# Antibody recognition of a thioredoxin fold protein

The target was a thioredoxin fold domain-containing protein from Bacteroidota.

Target sequence: MILGSLVLSSHCFSQLKEYSFPEIDSLQQVEPRKTVVFIHTSWCTYCSMMNKSVFGDEKIADILNEKYYYVPLDAEGEKNIDFAGKTFKFIPNGMNTGIHELATALGTIDGKLSYPTLVILNEKYEIVFQYGGLLDRESVKEILLN

Starting antibody Fv, with VH and VL each numbered sequentially: VH: QVQLQESGAEVMKPGASVKISCKATGYTFTNYFMEWVKQRPGHGLEWIGEIDPYFGKAYYNEKFKGKATFTADTSSNTAYMQLSSLTSEDSAVYYCARGSDYLEYWGQGTTLTVSS VL: DIELTQSPATLSVTPGDSVSLSCRASQSIDMLLHWYQQKSHESPRLLIKYANTLESGIPSRFSGSGSGTDFTLSINSVETEDFGMYFCQQSSDSTYTFGGGTKLEIK

The predicted pose of the binder on its target:
């Protein structure tokens, strides 16, 4: 089989590698990187748009895979999350509603948590960037490269 | 103000190659993707692909892989598209555009005619 | 690839008429749909981004609506300068695609 035309996609189609918070605790010991946390919900339209146009974009995925650990965080996820020596849990606030502690801890800006929220942590898990709202891929590219 | 200036019209023979330039002014060239779009009469607009001038990495619509090659020269703030093995199907107007999710700024277009 | 189907292909109107142009996506693209105008011998011009957000400098007689798969560009009281081609474009996946276009022409 002649592989020339098949291989001439020469890039890997970069799927964005997603990490969990416990994985990052281990990885920081051997390969320190900044962490990008994307705080979202399943019903958030702007979150869906960013997943398609930004995090589904192979050029953004290349930057994230090379320079960062990328962690999607469902703000209404019910599973306990171990991170930075602490266990974070879902906090109910109504009959089938609630907010995950870690989403509140990372994503609250001026007393409010909105979706989506993009957060960047340094290698010591200090917040170095937070923004609530829709971002286009040019804005995300600029944020990730600076 | 953002301005994209493309190179002039080209008349080429089948089988040749051509290189179209797009000079960017009015913004930081490496901060933005450069898009390339093909327009044939009656065929509308086709996205060819884009280049990230910061890394020099190009990304192509599968339809144009092997046909188009993108490069960027950050010293002159100029993006290039090379089209190879030209056929009459390549006769079109070619635009560069500065892109995000949408294409806000467009070059004036470069007309390519491929005829024997 | 996500296919965009524009209708009608041609729309003949008199200045002062109000019109609606349709763009339908082959799968949900949320609001990742953008509209362009192209007059004869000119480059495309962005009109509307994210389905309903008017680009700066575009007259308010243009508006957009829709989400998911069905989108509409509306022009209230068409002016002579509005005749030309109209295209939709999606940015929902890594390969951008355009609709086939709607020609707005004088009756």

All structures and effects on binding described here came from computation rather than experiment.

## CDR-L1 and CDR-H1

The first variant changed VL leucine 32 to isoleucine and was predicted to destabilize the complex. Leu32 had rested against target Met49, Lys52 and Ser53, whereas the variant could not be placed reliably on the target. Isoleucine branches closer to the backbone, which may have fitted less well in these surroundings, although the contacts could not establish this.

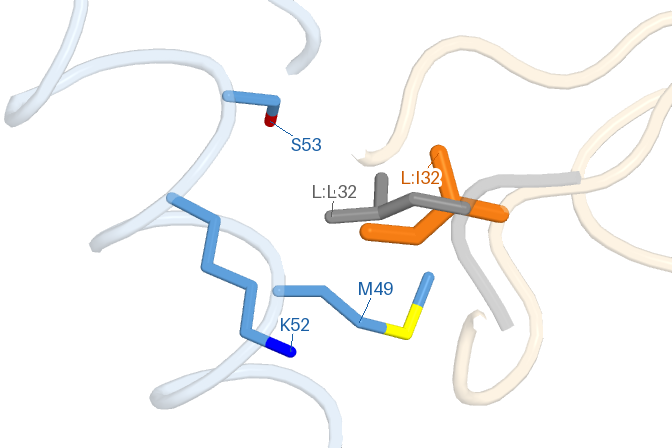
VL leucine 32 to isoleucine beside target Met49, Lys52 and Ser53, with the old side chain gray, the new one orange and target residues blue. Here and below, any dashes link polar atoms that lie close in one sampled model; some don't hold up in repeat predictions, and the text doesn't count them.

Changing VH phenylalanine 33 to arginine, VL serine 28 to threonine and VL isoleucine 29 to asparagine also ranked worse than the starting design. The two VL residues had only grazed target Lys52, but Phe33 had lain against target Lys59, Arg137 and Lys141. The variant's position was uncertain. Another positive charge among those basic residues was a plausible, though not isolated, cause.

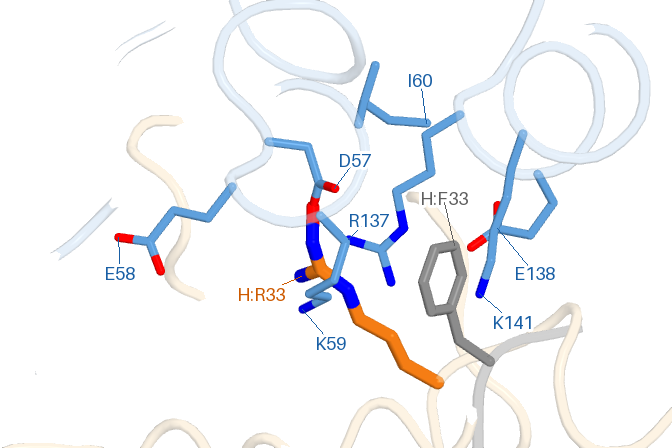
VH phenylalanine 33 to arginine, with target residues including Lys59, Arg137 and Lys141.

Four VH substitutions, tyrosine 32 to serine, phenylalanine 33 to tryptophan, tyrosine 54 to histidine and tyrosine 102 to phenylalanine, were together predicted to stabilize the complex greatly. Ser32 kept tyrosine's contact with target Glu138, added a hydrogen bond to it, and bonded through its backbone to target Lys141. Trp33 retained the basic neighbors and reached target Ile60, consistent with a broader ring covering more nonpolar surface.

His54 preserved the contact with target Leu145. Phe102 settled against target Asp136, which tyrosine had only brushed, and VH Asp101 gained contact there too. No single substitution could be credited, and all four were carried into the current lead.

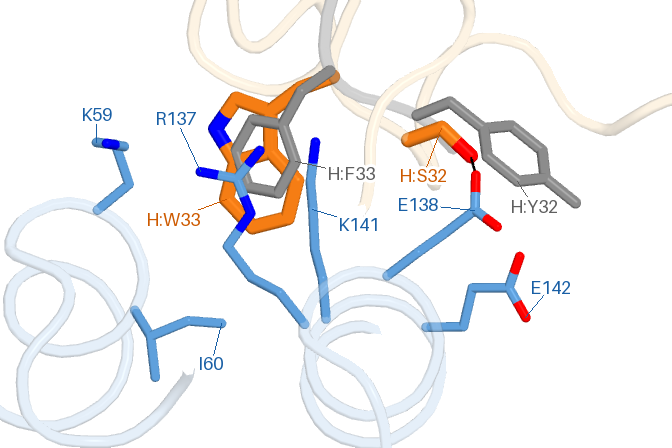
VH phenylalanine 33 to tryptophan and tyrosine 32 to serine, with target residues including Lys59, Ile60, Arg137, Glu138 and Lys141.

## Around target Arg137 and Lys59

Substitution of VL tyrosine 96 to phenylalanine was predicted to be beneficial and was retained. Tyrosine had hydrogen bonded to target Arg137, while phenylalanine made only marginal contact, so the contacts did not explain the gain. Possibly the hydroxyl contributed little where VH Glu35 and Glu50 already paired with the arginine.

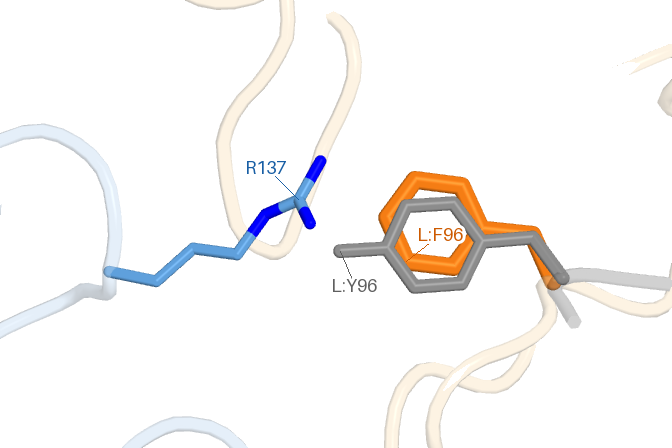
VL tyrosine 96 to phenylalanine beside target Arg137.

With VH glutamate 50 changed to tyrosine, the antibody was expected to be a much weaker binder than the current lead. Glu50 had formed salt bridges with target Lys59 and Arg137, despite the like charge of target Asp57 nearby. No dependable arrangement emerged with tyrosine. This lone substitution suggested that a compact, charged partner for the basic residues mattered more than relief from repulsion.

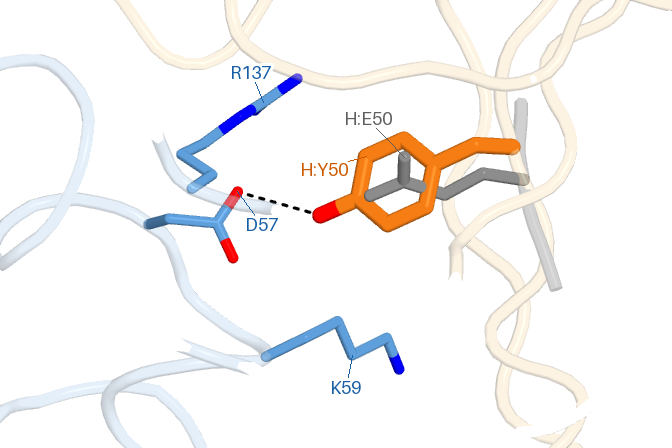
VH glutamate 50 to tyrosine near target Asp57, Lys59 and Arg137.

The pairing of VH tyrosine 59 to histidine with VL serine 94 to glycine was predicted to be harmful. Tyr59 had leaned on target Glu58 and Lys59 and hydrogen bonded to target Asp62, but histidine held no consistent contact. Ser94 had bonded to the backbone of target Glu58 and, through its own backbone, to Lys59, which glycine merely skimmed. Either loss could have contributed.

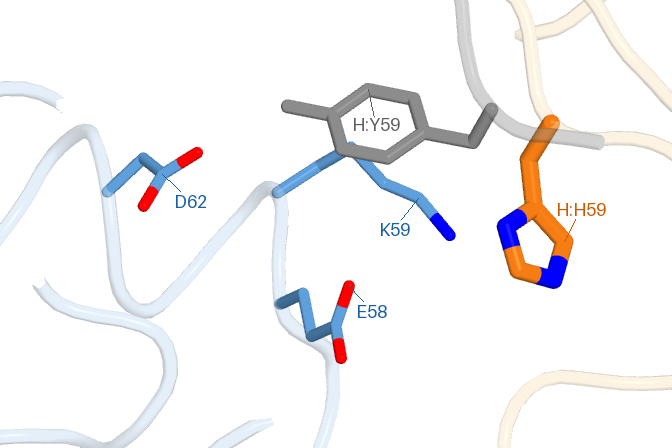
VH tyrosine 59 to histidine near target Glu58, Lys59 and Asp62.

A variant combining VH glutamate 50 to valine with VL aspartate 30 to threonine, serine 92 to tyrosine and serine 94 to isoleucine ranked far worse. Its placement was unresolved. Besides Glu50, it gave up Asp30, which had hydrogen bonded to target Ser48 and formed a salt bridge with target Lys52. Bulkier groups also replaced the hydrogen-bonding Ser94 and the peripheral Ser92. Removing both carboxylates probably suited this basic surface poorly.

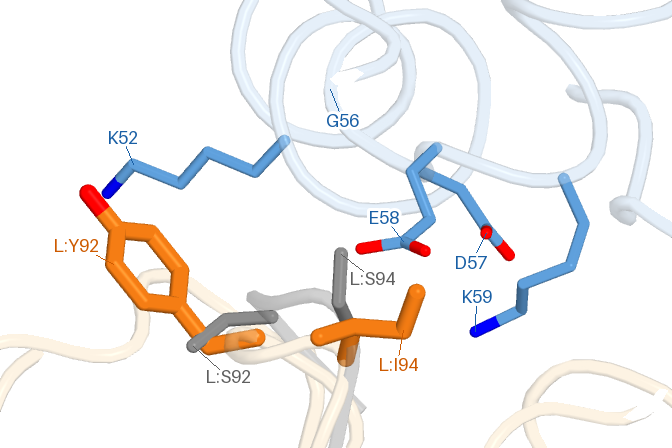
VL serine 94 to isoleucine and serine 92 to tyrosine, laid onto the earlier pose near target Lys52, Glu58 and Lys59.

Strong destabilization was predicted for VH glutamate 50 to leucine and phenylalanine 102 to leucine, made with VL leucine 32 to isoleucine and tyrosine 50 to arginine. The antibody adopted a different pose, in which neither new leucine engaged the target steadily. VL Ile32 and Arg50 met target Trp43, whereas their predecessors had covered target Met49 and, for Tyr50, Leu134. Loss of Glu50 again accompanied a poor prediction, although the other substitutions shared the suspicion.

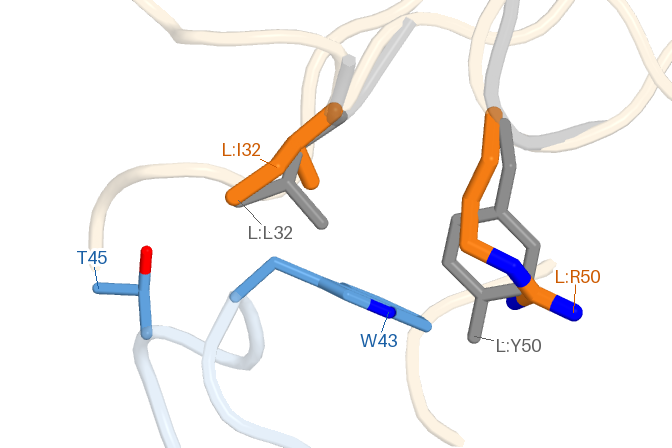
VL leucine 32 to isoleucine and tyrosine 50 to arginine near target Trp43 and Thr45, with the old binder laid onto the new pose.

## CDR-H3 and the VL loops

Changing VH asparagine 31 to threonine, VH serine 100 to threonine and VL phenylalanine 96 to isoleucine was predicted to be highly deleterious. Ser100 had hydrogen bonded to target Asp136, Arg137 and the backbone of Glu138. Thr100 kept only the last of these bonds, suggesting that its extra methyl group disturbed a close fit.

Position 31 remained peripheral, and Ile96 lost touch with the target. Backbone-mediated bonds from VH Ser32 to target Lys141 and from VH Asp101 to target Arg137 also disappeared, so the disruption extended beyond the substituted residues.

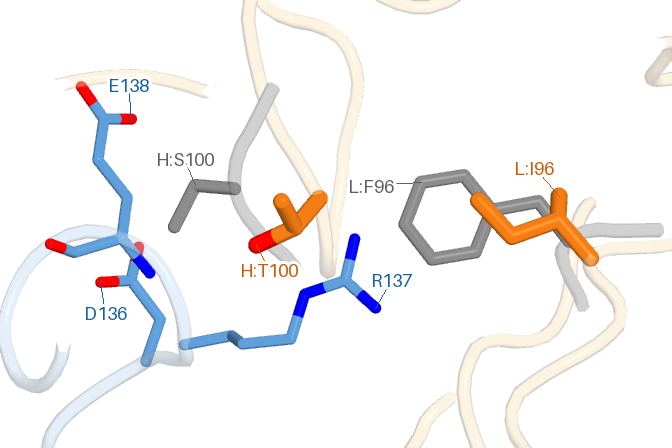
VH serine 100 to threonine and VL phenylalanine 96 to isoleucine near target Asp136, Arg137 and Glu138.

VH serine 100 to tyrosine, accompanied by VL isoleucine 29 to serine and aspartate 30 to leucine, ranked far below the current lead. No trustworthy complex was obtained. A large ring may have crowded the target loop that serine had approached closely, while leucine could not reproduce Asp30's polar bonds to target Ser48 and Lys52. Ile29 had offered little direct contact.

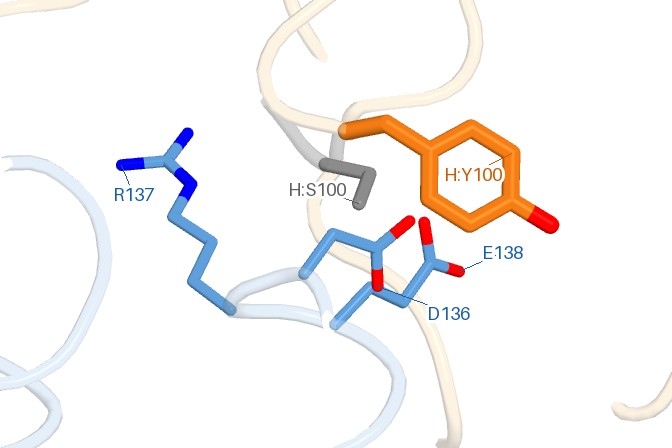
VH serine 100 to tyrosine beside target Asp136, Arg137 and Glu138.

Two VL substitutions, leucine 32 to glycine and serine 94 to histidine, were expected to give a much weaker binder. The model left the binding geometry in doubt. Glycine removed the side chain covering target Met49, Lys52 and Ser53, and histidine may have been unable to match serine's bonding near target Glu58 and Lys59.

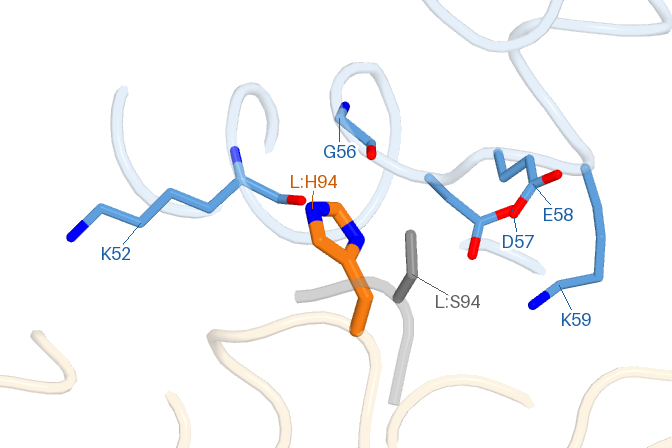
VL serine 94 to histidine, with target residues including Asp57, Glu58 and Lys59.

VH glycine 99 to phenylalanine, together with VL isoleucine 29 to lysine, tyrosine 50 to serine and phenylalanine 96 to isoleucine, was predicted to be very harmful. This variant also lacked a well-defined position. Of the original residues, only Tyr50 had made substantial contact, against target Met49 and Leu134. Losing that nonpolar cover, or forcing a ring into glycine's place near target Arg137 and Glu138, might have been responsible.

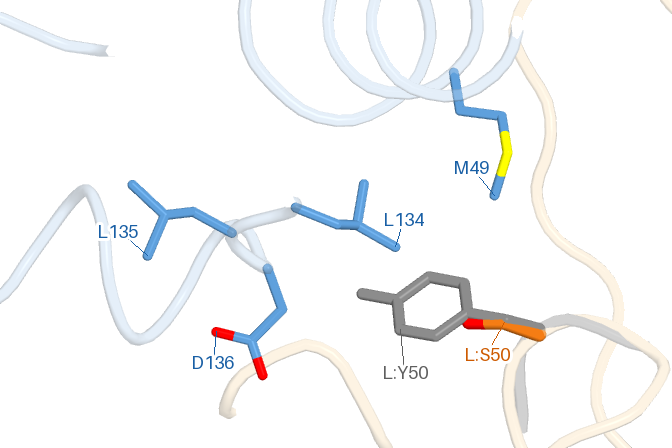
VL tyrosine 50 to serine, laid onto the earlier pose near target Met49, Leu134, Leu135 and Asp136.

## The target's C-terminal helix and preceding loop

Combining VH histidine 54 to glutamate with VL phenylalanine 96 to tyrosine was predicted to destabilize the complex markedly. Glu54 still touched target Leu145, and Tyr96 recovered its hydrogen bond to target Arg137. However, VH Ser32 lost its packing against target Glu138 and its backbone bond to target Lys141, and VH Phe55 left target Lys67. Tyr96 had already ranked below phenylalanine, and a carboxylate beside leucine may have added a further cost.

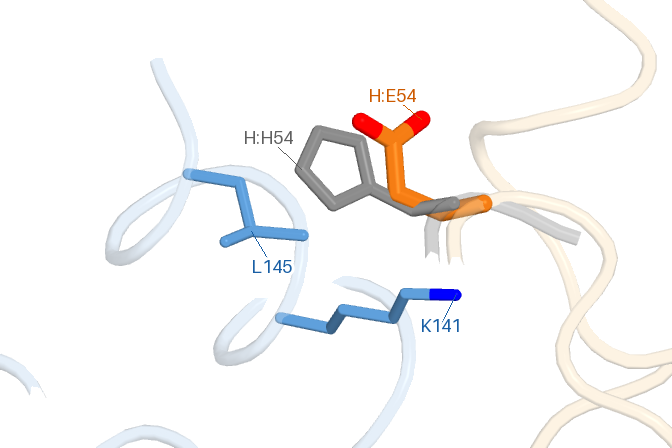
VH histidine 54 to glutamate near target Lys141 and Leu145.

VH aspartate 101 to asparagine with VL leucine 32 to isoleucine ranked better, and the pair became part of the current lead. Asp101 had touched target Asp136 and bonded to the backbone of target Arg137. Asn101 kept these contacts, lay against Arg137 and added a bond to the backbone of target Ser53. VL Phe96 also moved into firmer contact with Arg137.

Ile32 had the same neighbors as leucine. Because it had ranked worse alone in the starting design, asparagine was the likelier source of the gain, perhaps by supplying a hydrogen bond donor and removing a negative charge beside Asp136.

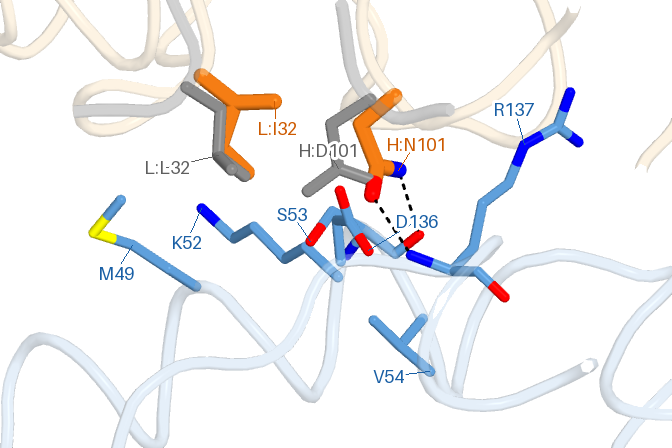
VH aspartate 101 to asparagine and VL leucine 32 to isoleucine, with target Met49, Lys52, Ser53, Asp136 and Arg137.

## Contacts across both chains

Changing VH threonine 30 to isoleucine, VH tyrosine 59 to aspartate and VL isoleucine 32 back to leucine was predicted to be helpful, and all three were kept. Ile30 preserved a backbone bond to target Lys141, which needed no particular side chain, and Leu32 met the same residues as isoleucine. Asp59 exchanged tyrosine's packing and bond to target Asp62 for a salt bridge with target Lys59, despite nearby target Glu58.

VH Asp52, Phe55 and Lys57 closed around that lysine, while VH Glu50 released it and kept its bridge to target Arg137. VH Phe55 lost contact with target Leu145, and VH Asn101 with target Asp136. The benefit may have come from this rearrangement, the restored leucine, or both.

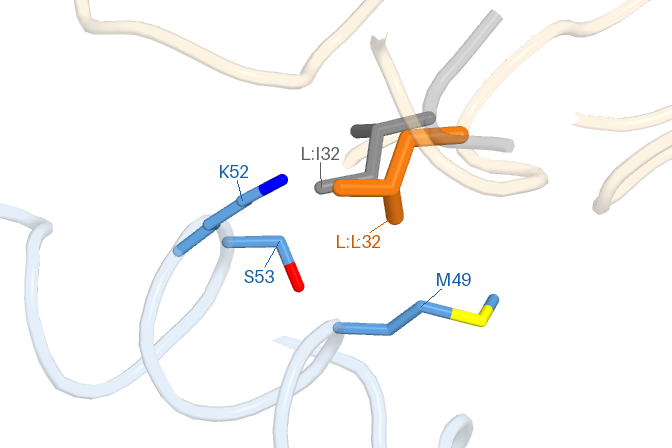
VL isoleucine 32 to leucine beside target Met49, Lys52 and Ser53.

VH aspartate 52 to glycine with VH asparagine 101 to arginine was predicted to be strongly deleterious. The variant could not be positioned with any certainty. Glycine removed Asp52's salt bridge to target Lys141 and its contact with target Lys59. Arginine put a long cation where asparagine had bonded to the backbones of target Ser53 and Arg137, plausibly causing crowding and repulsion.

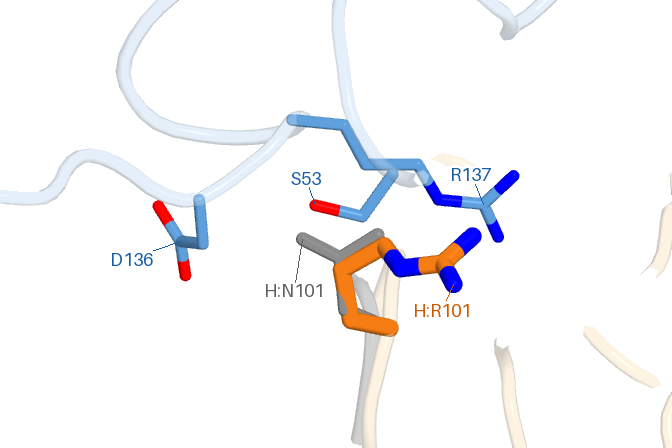
VH asparagine 101 to arginine, laid onto the earlier pose near target Ser53, Asp136 and Arg137.

## What the predictions favored

The best design ranked far above the start and had a confidently modelled interface. It carried VH Ile30, Ser32, Trp33, His54, Asp59, Asn101 and Phe102, together with VL Phe96.

Final sequence: VH: QVQLQESGAEVMKPGASVKISCKATGYTFINSWMEWVKQRPGHGLEWIGEIDPHFGKADYNEKFKGKATFTADTSSNTAYMQLSSLTSEDSAVYYCARGSNFLEYWGQGTTLTVSS VL: DIELTQSPATLSVTPGDSVSLSCRASQSIDMLLHWYQQKSHESPRLLIKYANTLESGIPSRFSGSGSGTDFTLSINSVETEDFGMYFCQQSSDSTFTFGGGTKLEIK

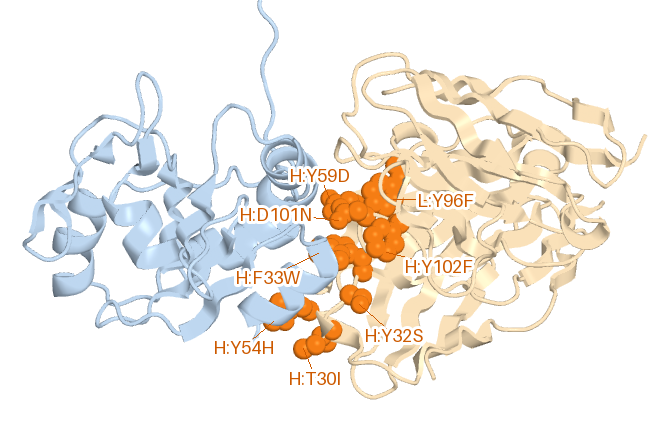
The whole final complex, with the target pale blue, the binder pale orange and side chains that differ from the start as orange spheres.

The predictions favored acidic partners for the target's basic residues: VH Glu35 and Glu50 for Arg137, VH Asp52 for Lys141, VH Asp59 for Lys59 and VL Asp30 for Lys52. Small polar side chains suited the target segment from Asp136 to Glu138, where VH Ser32, Ser100 and Asn101 made hydrogen bonds. Aromatic and nonpolar groups completed the fit, with VH Trp33 reaching target Ile60, VL Phe96 beside target Arg137, and VL Leu32 and Tyr50 covering target Met49.

The clearest things to avoid were replacing VH Glu50 and restoring the hydroxyl at VL 96. Enlarging VH Ser100, placing arginine at VH 33 or 101, removing the carboxylate at VH 52 or VL 30, and replacing VL Ser94 or Tyr50 also accompanied weaker predicted binding, though only in combination with other substitutions.